The target was bacterial translation initiation factor IF-1.

Target sequence: MANNPLTEANGVVTEALPNTQFRVKLEDGREILAHLGGKMRLYHIKVMPGDNVRLQLSPYDDKGRITFRLK

Starting antibody Fv, with heavy and light chains each numbered sequentially: VH: QVQLVQSGAEVKKPGSSVKVSCKASGGTDTNYISNWVRQAPGQGLEWMGGIIFSSGITNYAQKFQGRVTITADKSTSTAYMELSSLRSEDTAVYYCARLSRNPRDYSYGIFVWGQGTTVTVSS VL: QSVLTQPPSASGTPGQRVTISCSGSSSNMGDNDINWYQQLPGTAPKLLIYDNNKRASGVPDRFSGSKSGTSASLAISGLQSEDEADYYCAAIDIFVFRVVFGGGIKLTVL

In silico complex, binder last:
């Protein structure tokens, strides 16, 4: 999208929470709350603490959507 | 109880531009997205784009990219939508709509709509 | 621009239950939350349902919503004549702050 800001980031899952939510520490040091994206849930891709992940970051609030498990 | 009041109806010639205003009143929260949605006669709702009111970040539907500009004026609590190079098929009612997060349950929705602005494009 | 799929019309008689459908794809609906809007003739749309199944303030409990995968439904029980309107579903992707509407469905109350 030419008129959208860059909203992707990489991070490490630090904590698994109820309802498929996670704390993720971003490369810039921020820790955010994130959920699994629908595609990952559809294909039953699981993440756990220690995993490297790619996320979309909300431009509106401090939430993330995990889109890919790295490695 | 936020209210959105839009500018009045406009009649335009093909090739010109129109700028519609949307003034918010009755609220103090500026953390929302001002959306623009149009509806041609007898047709459905069509999203055109939006602006995060506090940051000025915009996103436009690809159909309108290059013709639409959405801006926000925080000092007057007013958002604007400008559509250029008008054609007859741009005849529609144009709505502004406030997308926000419900503070009680943290879910998103368009909770408030403006009254609509009729734009007629004719020669 | 993509559009969520809704049947063009539906009908019912007072007192009946009517279900209005809305479907999309992984790309235009996916895991995004579904809103429902009512539009009476000559008026702006009004929010009925947000977050798939939550009623907006002042909406009677005879309106209910649900979502399963890329399909969503609005149910109206105890149908009344004032329910005659156009109904739109919408998917909101806040991460790119994009809204995708359904094509709309005209509900007639006989």

All structures and outcomes here were computed rather than measured, with the effect of each substitution inferred from a predicted complex.

The first mutant combined heavy N31W and L99V with light D31E and F95D, and its interaction with the target was predicted to be disfavoured relative to the starting design, which remained the reference. Light Phe95 had lain against target His35, Gln56 to Ser58 and Lys63 to Arg65, light Asp31 had paired with target Arg65, and heavy Asn31 had contacted target Tyr60. The mutant could not be placed reliably. A carboxylate may be costly in so enclosed a site as light 95, but any of the four changes could have contributed.

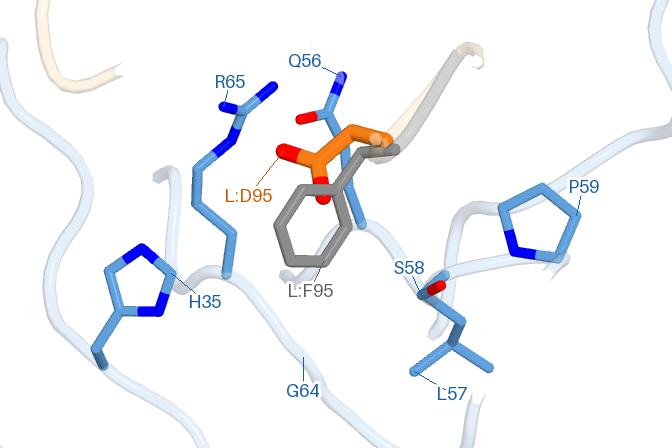
Light F95D beside target His35, Gln56 and Arg65, with the old side chain gray, the new one orange and target residues blue. Throughout, dashed lines are the polar contacts of just the one model drawn; only those that persist from model to model count as bonds in the text.

Relative to the reference, light G30L was predicted to bind far better. The glycine in CDR-L1 had made no lasting contact, whereas leucine rested against target Gly38 and Leu42 and made a backbone hydrogen bond to target Arg41. Covering this helical patch with a nonpolar group seemed to outweigh the loss of the salt bridge between light Asp31 and target Arg65. This mutant became the reference.

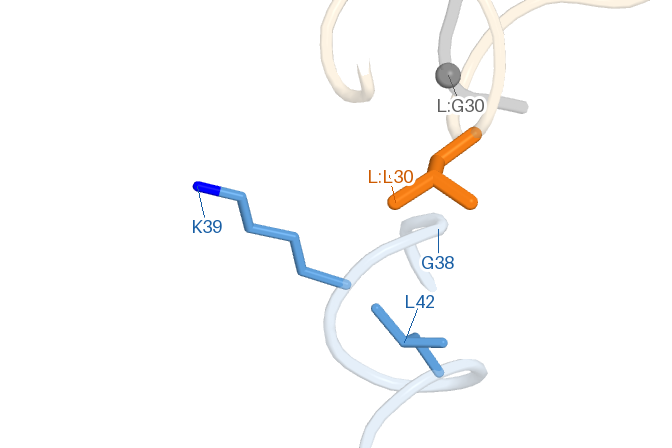
Light G30L with target Gly38, Lys39 and Leu42.

Against the new reference, heavy I52L and N59Q with light I94F lost heavily on predicted affinity. Both isoleucines had touched target Tyr60, and heavy Asn59 had hydrogen-bonded to target Asn3. No dependable complex emerged, so a poorer fit around the tyrosine was only one possible explanation.

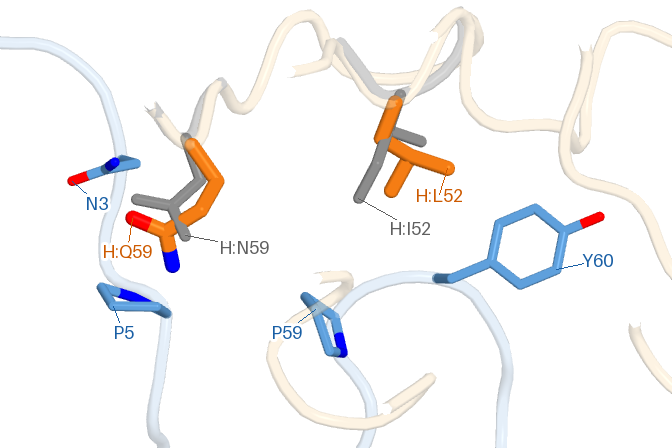
Heavy N59Q and I52L with target Asn3, Pro5, Pro59 and Tyr60.

In the presence of light F95V, modelled binding appeared essentially unaffected. Valine in this CDR-L3 position still reached target Gln56, Gly64 and Arg65 but gave up the rest of the ring's footprint, while new contacts formed elsewhere, including heavy Ile57 against target Pro59. A smaller hydrophobic residue thus seemed adequate, though the reference kept phenylalanine.

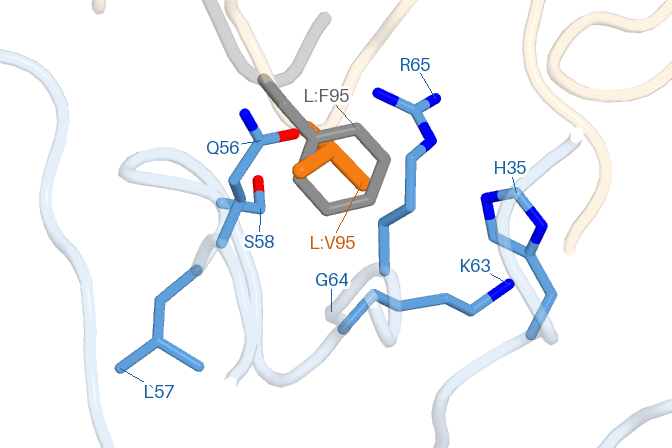
Light F95V with target His35, Gln56, Gly64 and Arg65.

With light D31Y, D93E and F95Y together, the computed interaction was strongly disfavoured. All three original residues had met target Arg65, light Asp93 through a salt bridge. Enlarging them at once may have crowded the arginine, but there was no trustworthy structure in which to check.

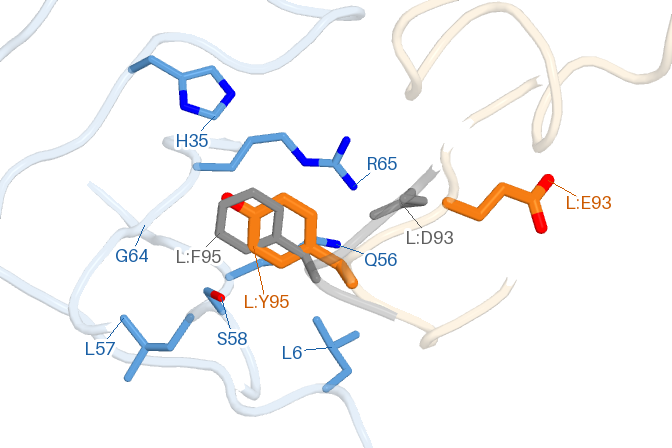
Light F95Y and D93E with target His35, Gln56 and Arg65.

Heavy I52L on its own was expected to bind worse than the reference. Isoleucine in CDR-H2 had spanned target Pro59 and Tyr60, but leucine reached only the proline, and heavy Arg101 and Tyr108 lost their packing against target Asp61. Since the two side chains are isomers, the position of the branch probably mattered.

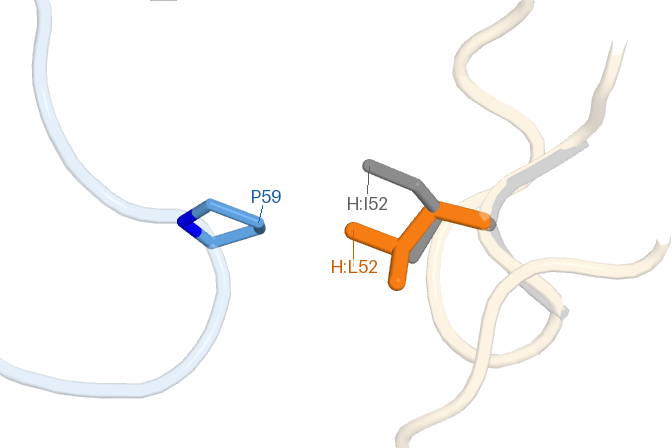
Heavy I52L with target Pro59.

Heavy Y108K lost by a wide margin on computed affinity. This CDR-H3 tyrosine had lain against target Tyr60 and Asp61 and hydrogen-bonded to the latter, and without it no convincing binding mode was found. Lysine could in principle pair with the aspartate, but a flexible cation apparently could not replace a ring bearing a hydroxyl.

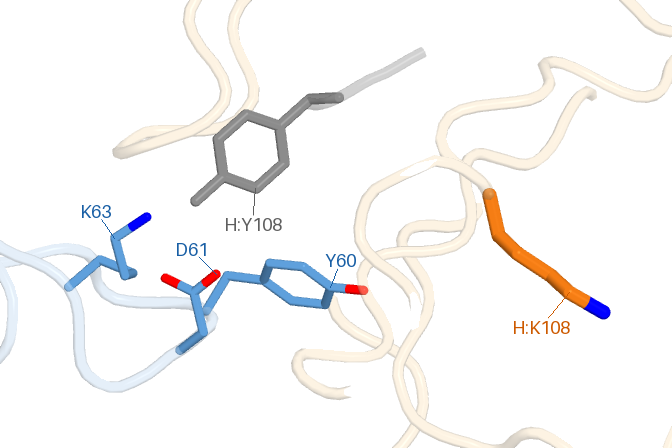
Heavy Y108K with target Tyr60, Asp61 and Lys63.

In the presence of heavy N31D, N59Q and R101I plus light F95Y, predicted binding appeared greatly diminished. Heavy Arg101 had formed a salt bridge with target Asp61, which isoleucine cannot make, and heavy N31D added negative charge near the same target loop. Electrostatics was a plausible cause, although the placement was uncertain and the substitutions were not separated.

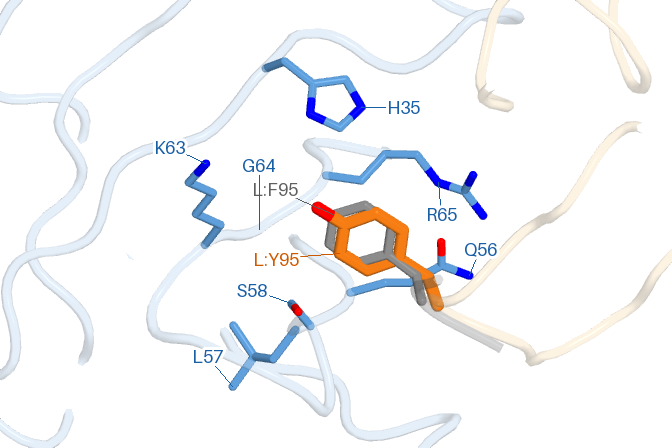
Light F95Y with target His35, Gln56, Lys63 and Arg65.

Under heavy I33V and S100F with light D31G, the modelled interaction was strongly disfavoured. Heavy Ile33 had supported target Tyr60, heavy Ser100 had just grazed it, and light Asp31 had hydrogen-bonded to the backbone of target Gly38. Either reshaping the tyrosine's surroundings or removing that bond could have hurt, and the geometry was too doubtful to say which.

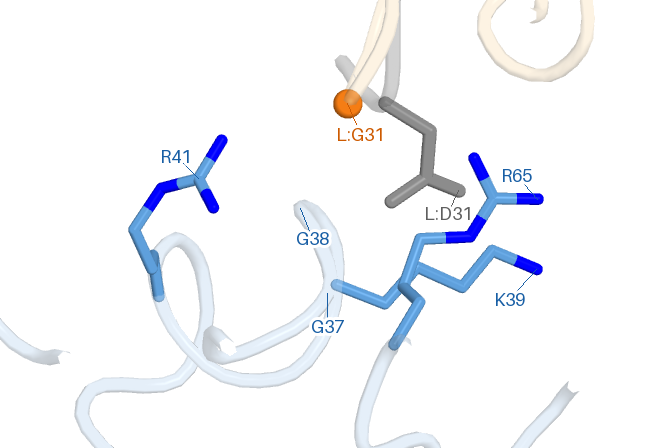
Light D31G with target Gly37, Gly38 and Arg65.

The mutant carrying light D93N, F95K and F97E was predicted to bind far worse than the reference. It neutralised the partner of target Arg65 and exchanged two CDR-L3 rings for charged groups. It had no well-defined position on the target, perhaps because it gave up a salt bridge and nonpolar surface together.

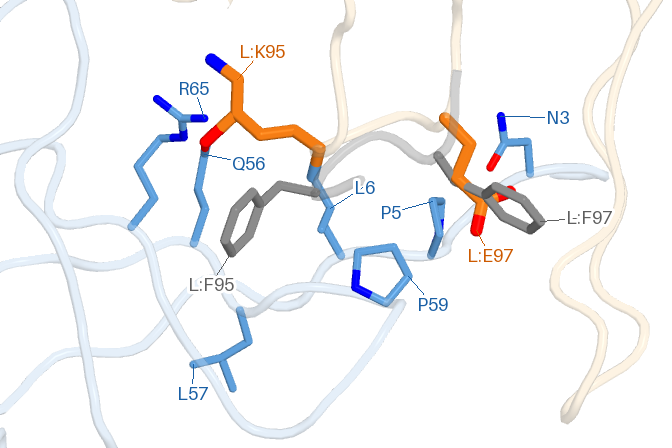
Light F95K and F97E with target Pro5, Gln56, Pro59 and Arg65.

Light L30N lost to the reference on predicted affinity. Asparagine preserved the backbone hydrogen bond to target Arg41 but no longer covered target Gly38 and Leu42. This suggested that the leucine's nonpolar packing was valuable in itself.

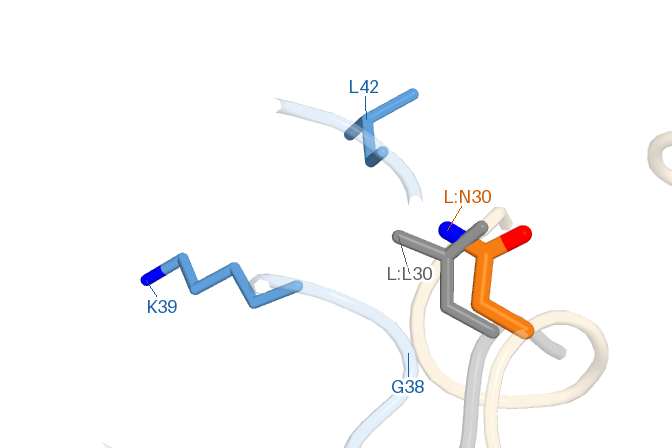
Light L30N with target Gly38, Lys39 and Leu42.

With heavy I33D and Y106F and light D93E, computed binding appeared enhanced. Heavy Tyr106 had only brushed target Lys63, whereas phenylalanine settled against target Gln21, Leu33, Ala34, His35 and Lys63, and heavy Asn102 and Asp105 gained backbone hydrogen bonds to that lysine. Heavy Asp33 still touched target Tyr60, but heavy Asn31 let go of it, and the salt bridges from light 93 and heavy Arg101 disappeared. The new CDR-H3 packing may have paid for those losses, though no substitution was isolated. All three passed into the reference.

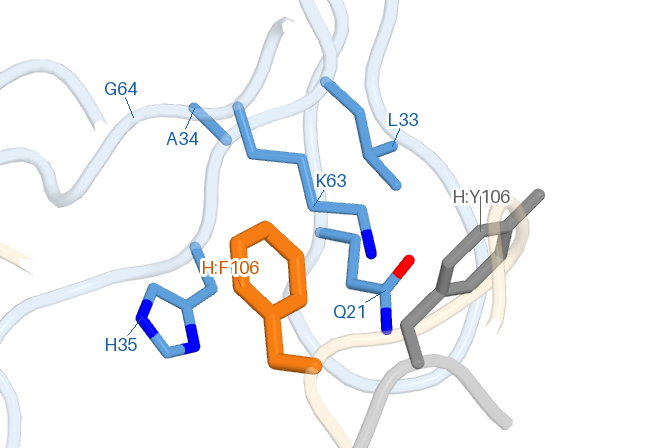
Heavy Y106F with target Gln21, Leu33, Ala34, His35 and Lys63.

Under heavy I52Q, N59D and Y108R with light I94V, interaction was predicted to be strongly disfavoured. The binder shifted, heavy Gln52 scarcely reached target Tyr60, and light Val94 lay against target His35 instead of Ser58 and Tyr60. Heavy Asp59 and Arg108 found no stable partners, so the hydrogen bond from heavy 108 to target Asp61 was gone. The hold on that target loop seemed to have loosened from several sides.

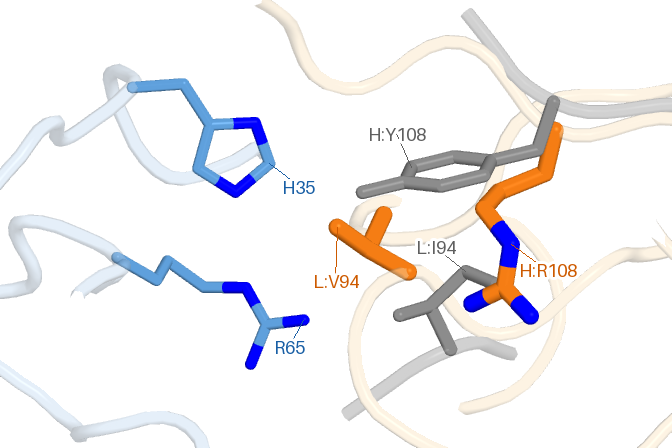
Light I94V and heavy Y108R with target His35 and Arg65.

Relative to the reference, heavy D33I and F106G with light L30V was expected to bind far worse. Glycine lost all the packing of heavy Phe106, and the neighbouring backbone bonds to target Lys63 went too. Heavy Ile33 still met target Tyr60 and light Val30 still covered the target helix, making the missing ring, or a more flexible CDR-H3, the likeliest cause.

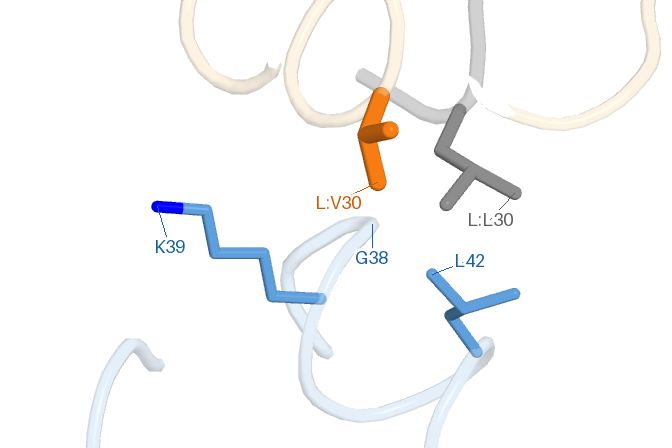
Light L30V with target Gly38, Lys39 and Leu42.

Heavy D33I and T58L with light E93D and F97L won on predicted affinity. With the two reversions in place, light Asp93 again paired with target Arg65 and heavy Asn31 returned to target Tyr60. Heavy Leu58 lay against target Asn3, where threonine had only skimmed target Pro5, and light Leu97 touched target Pro5 and Pro59 in place of the ring's Pro59 and Tyr60. The restored salt bridge and N-terminal packing may together have outweighed the loss of the CDR-H3 backbone bonds to target Lys63. This mutant became the reference.

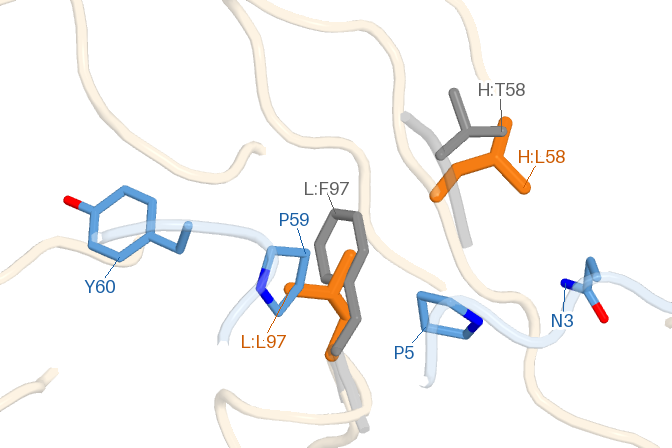
Light F97L and heavy T58L with target Asn3, Pro5, Pro59 and Tyr60.

In the presence of light N32E, modelled binding appeared about the same, and the reference stood. Asparagine had made only glancing contact with target Arg65, and glutamate formed no persistent contact, so the added charge apparently went unused.

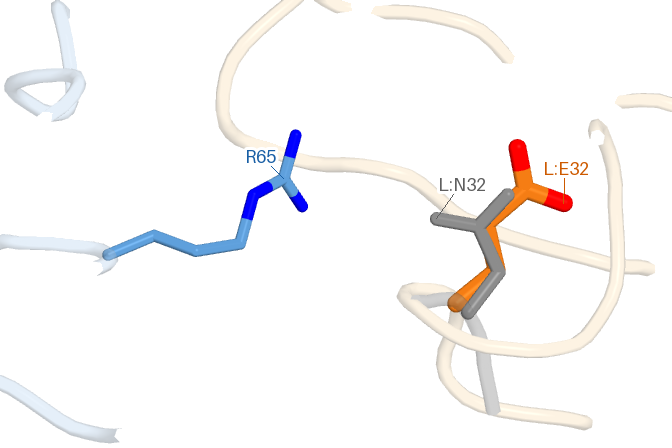
Light N32E with target Arg65.

With heavy L58Q and light D93Q and F95S, the computed interaction was strongly disfavoured. Glutamine lacks the charge with which light Asp93 had held target Arg65, serine offers little of light Phe95's surface, and heavy Leu58 had supplied packing at target Asn3. No reliable structure was obtained to distinguish these effects.

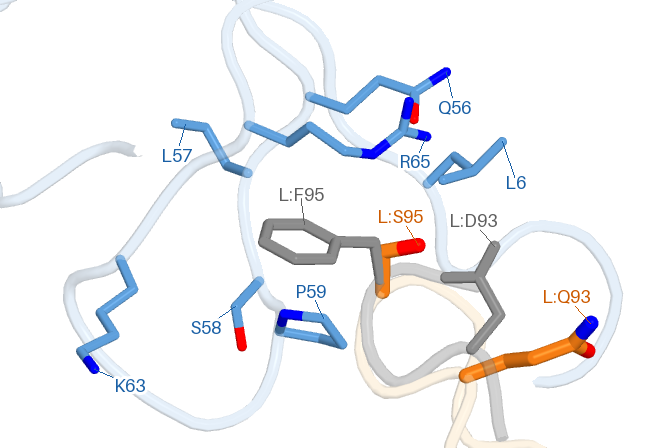
Light F95S and D93Q with target Gln56, Ser58, Lys63 and Arg65.

Heavy Y32L, I52W and S100Y with light I94Q was predicted to bind far worse than the reference. Heavy Trp52 touched target Tyr60 but not Pro59, light Gln94 hardly reached the tyrosine, and heavy Leu32 and Tyr100 had no steady partner. The binder moved, and heavy Asn31 and Ile33 lost target Tyr60 as well, possibly because the larger rings did not fit around it.

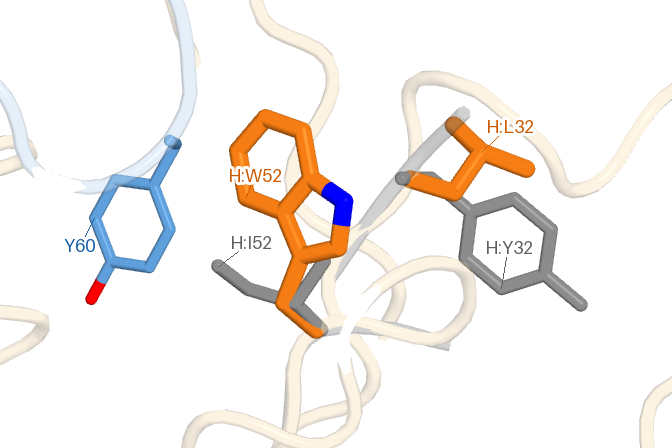
Heavy I52W and Y32L with target Tyr60.

The best design was therefore the reference carrying heavy T58L and Y106F and light G30L and F97L, which was predicted to bind far better than the start.

Its sequence: VH: QVQLVQSGAEVKKPGSSVKVSCKASGGTDTNYISNWVRQAPGQGLEWMGGIIFSSGILNYAQKFQGRVTITADKSTSTAYMELSSLRSEDTAVYYCARLSRNPRDFSYGIFVWGQGTTVTVSS VL: QSVLTQPPSASGTPGQRVTISCSGSSSNMLDNDINWYQQLPGTAPKLLIYDNNKRASGVPDRFSGSKSGTSASLAISGLQSEDEADYYCAAIDIFVLRVVFGGGIKLTVL

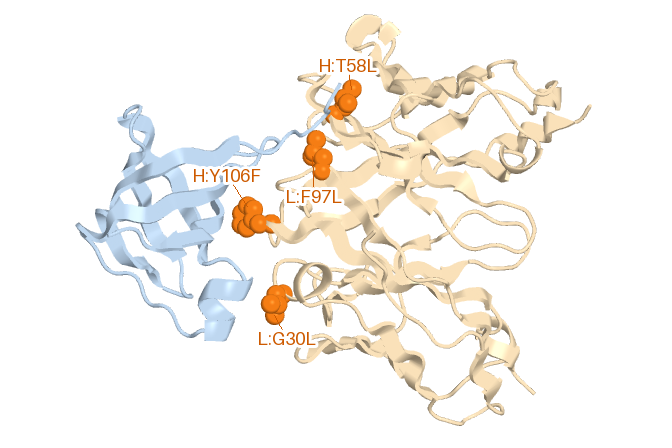
The whole final complex, with the target pale blue, the binder pale orange and side chains that differ from the start as orange spheres.

Overall, the predictions favoured a binder that closely surrounded the target loop from Pro59 to Asp61. Heavy Asn31, Ile33, Ile52 and Tyr108 and light Ile94 enclosed target Tyr60, while heavy Arg101 and Tyr108 engaged target Asp61. Single substitutions supported isoleucine at heavy 52, tyrosine at heavy 108 and leucine at light 30, against the target helix. Near target Arg65, the predictions favoured a hydrophobic residue at light 95, either phenylalanine or valine, and an acid at light 93, where aspartate made the salt bridge and glutamate did not.

Leucines at heavy 58 and light 97, facing the target's N-terminus, were supported only in combination, as was heavy Phe106, whose broad packing was not evident in the final complex. The changes to avoid were a cation at heavy 108, loss of nonpolar packing at light 30 and, on the weaker evidence of combined mutants, extra bulk around target Tyr60 or a polar or charged residue at light 95.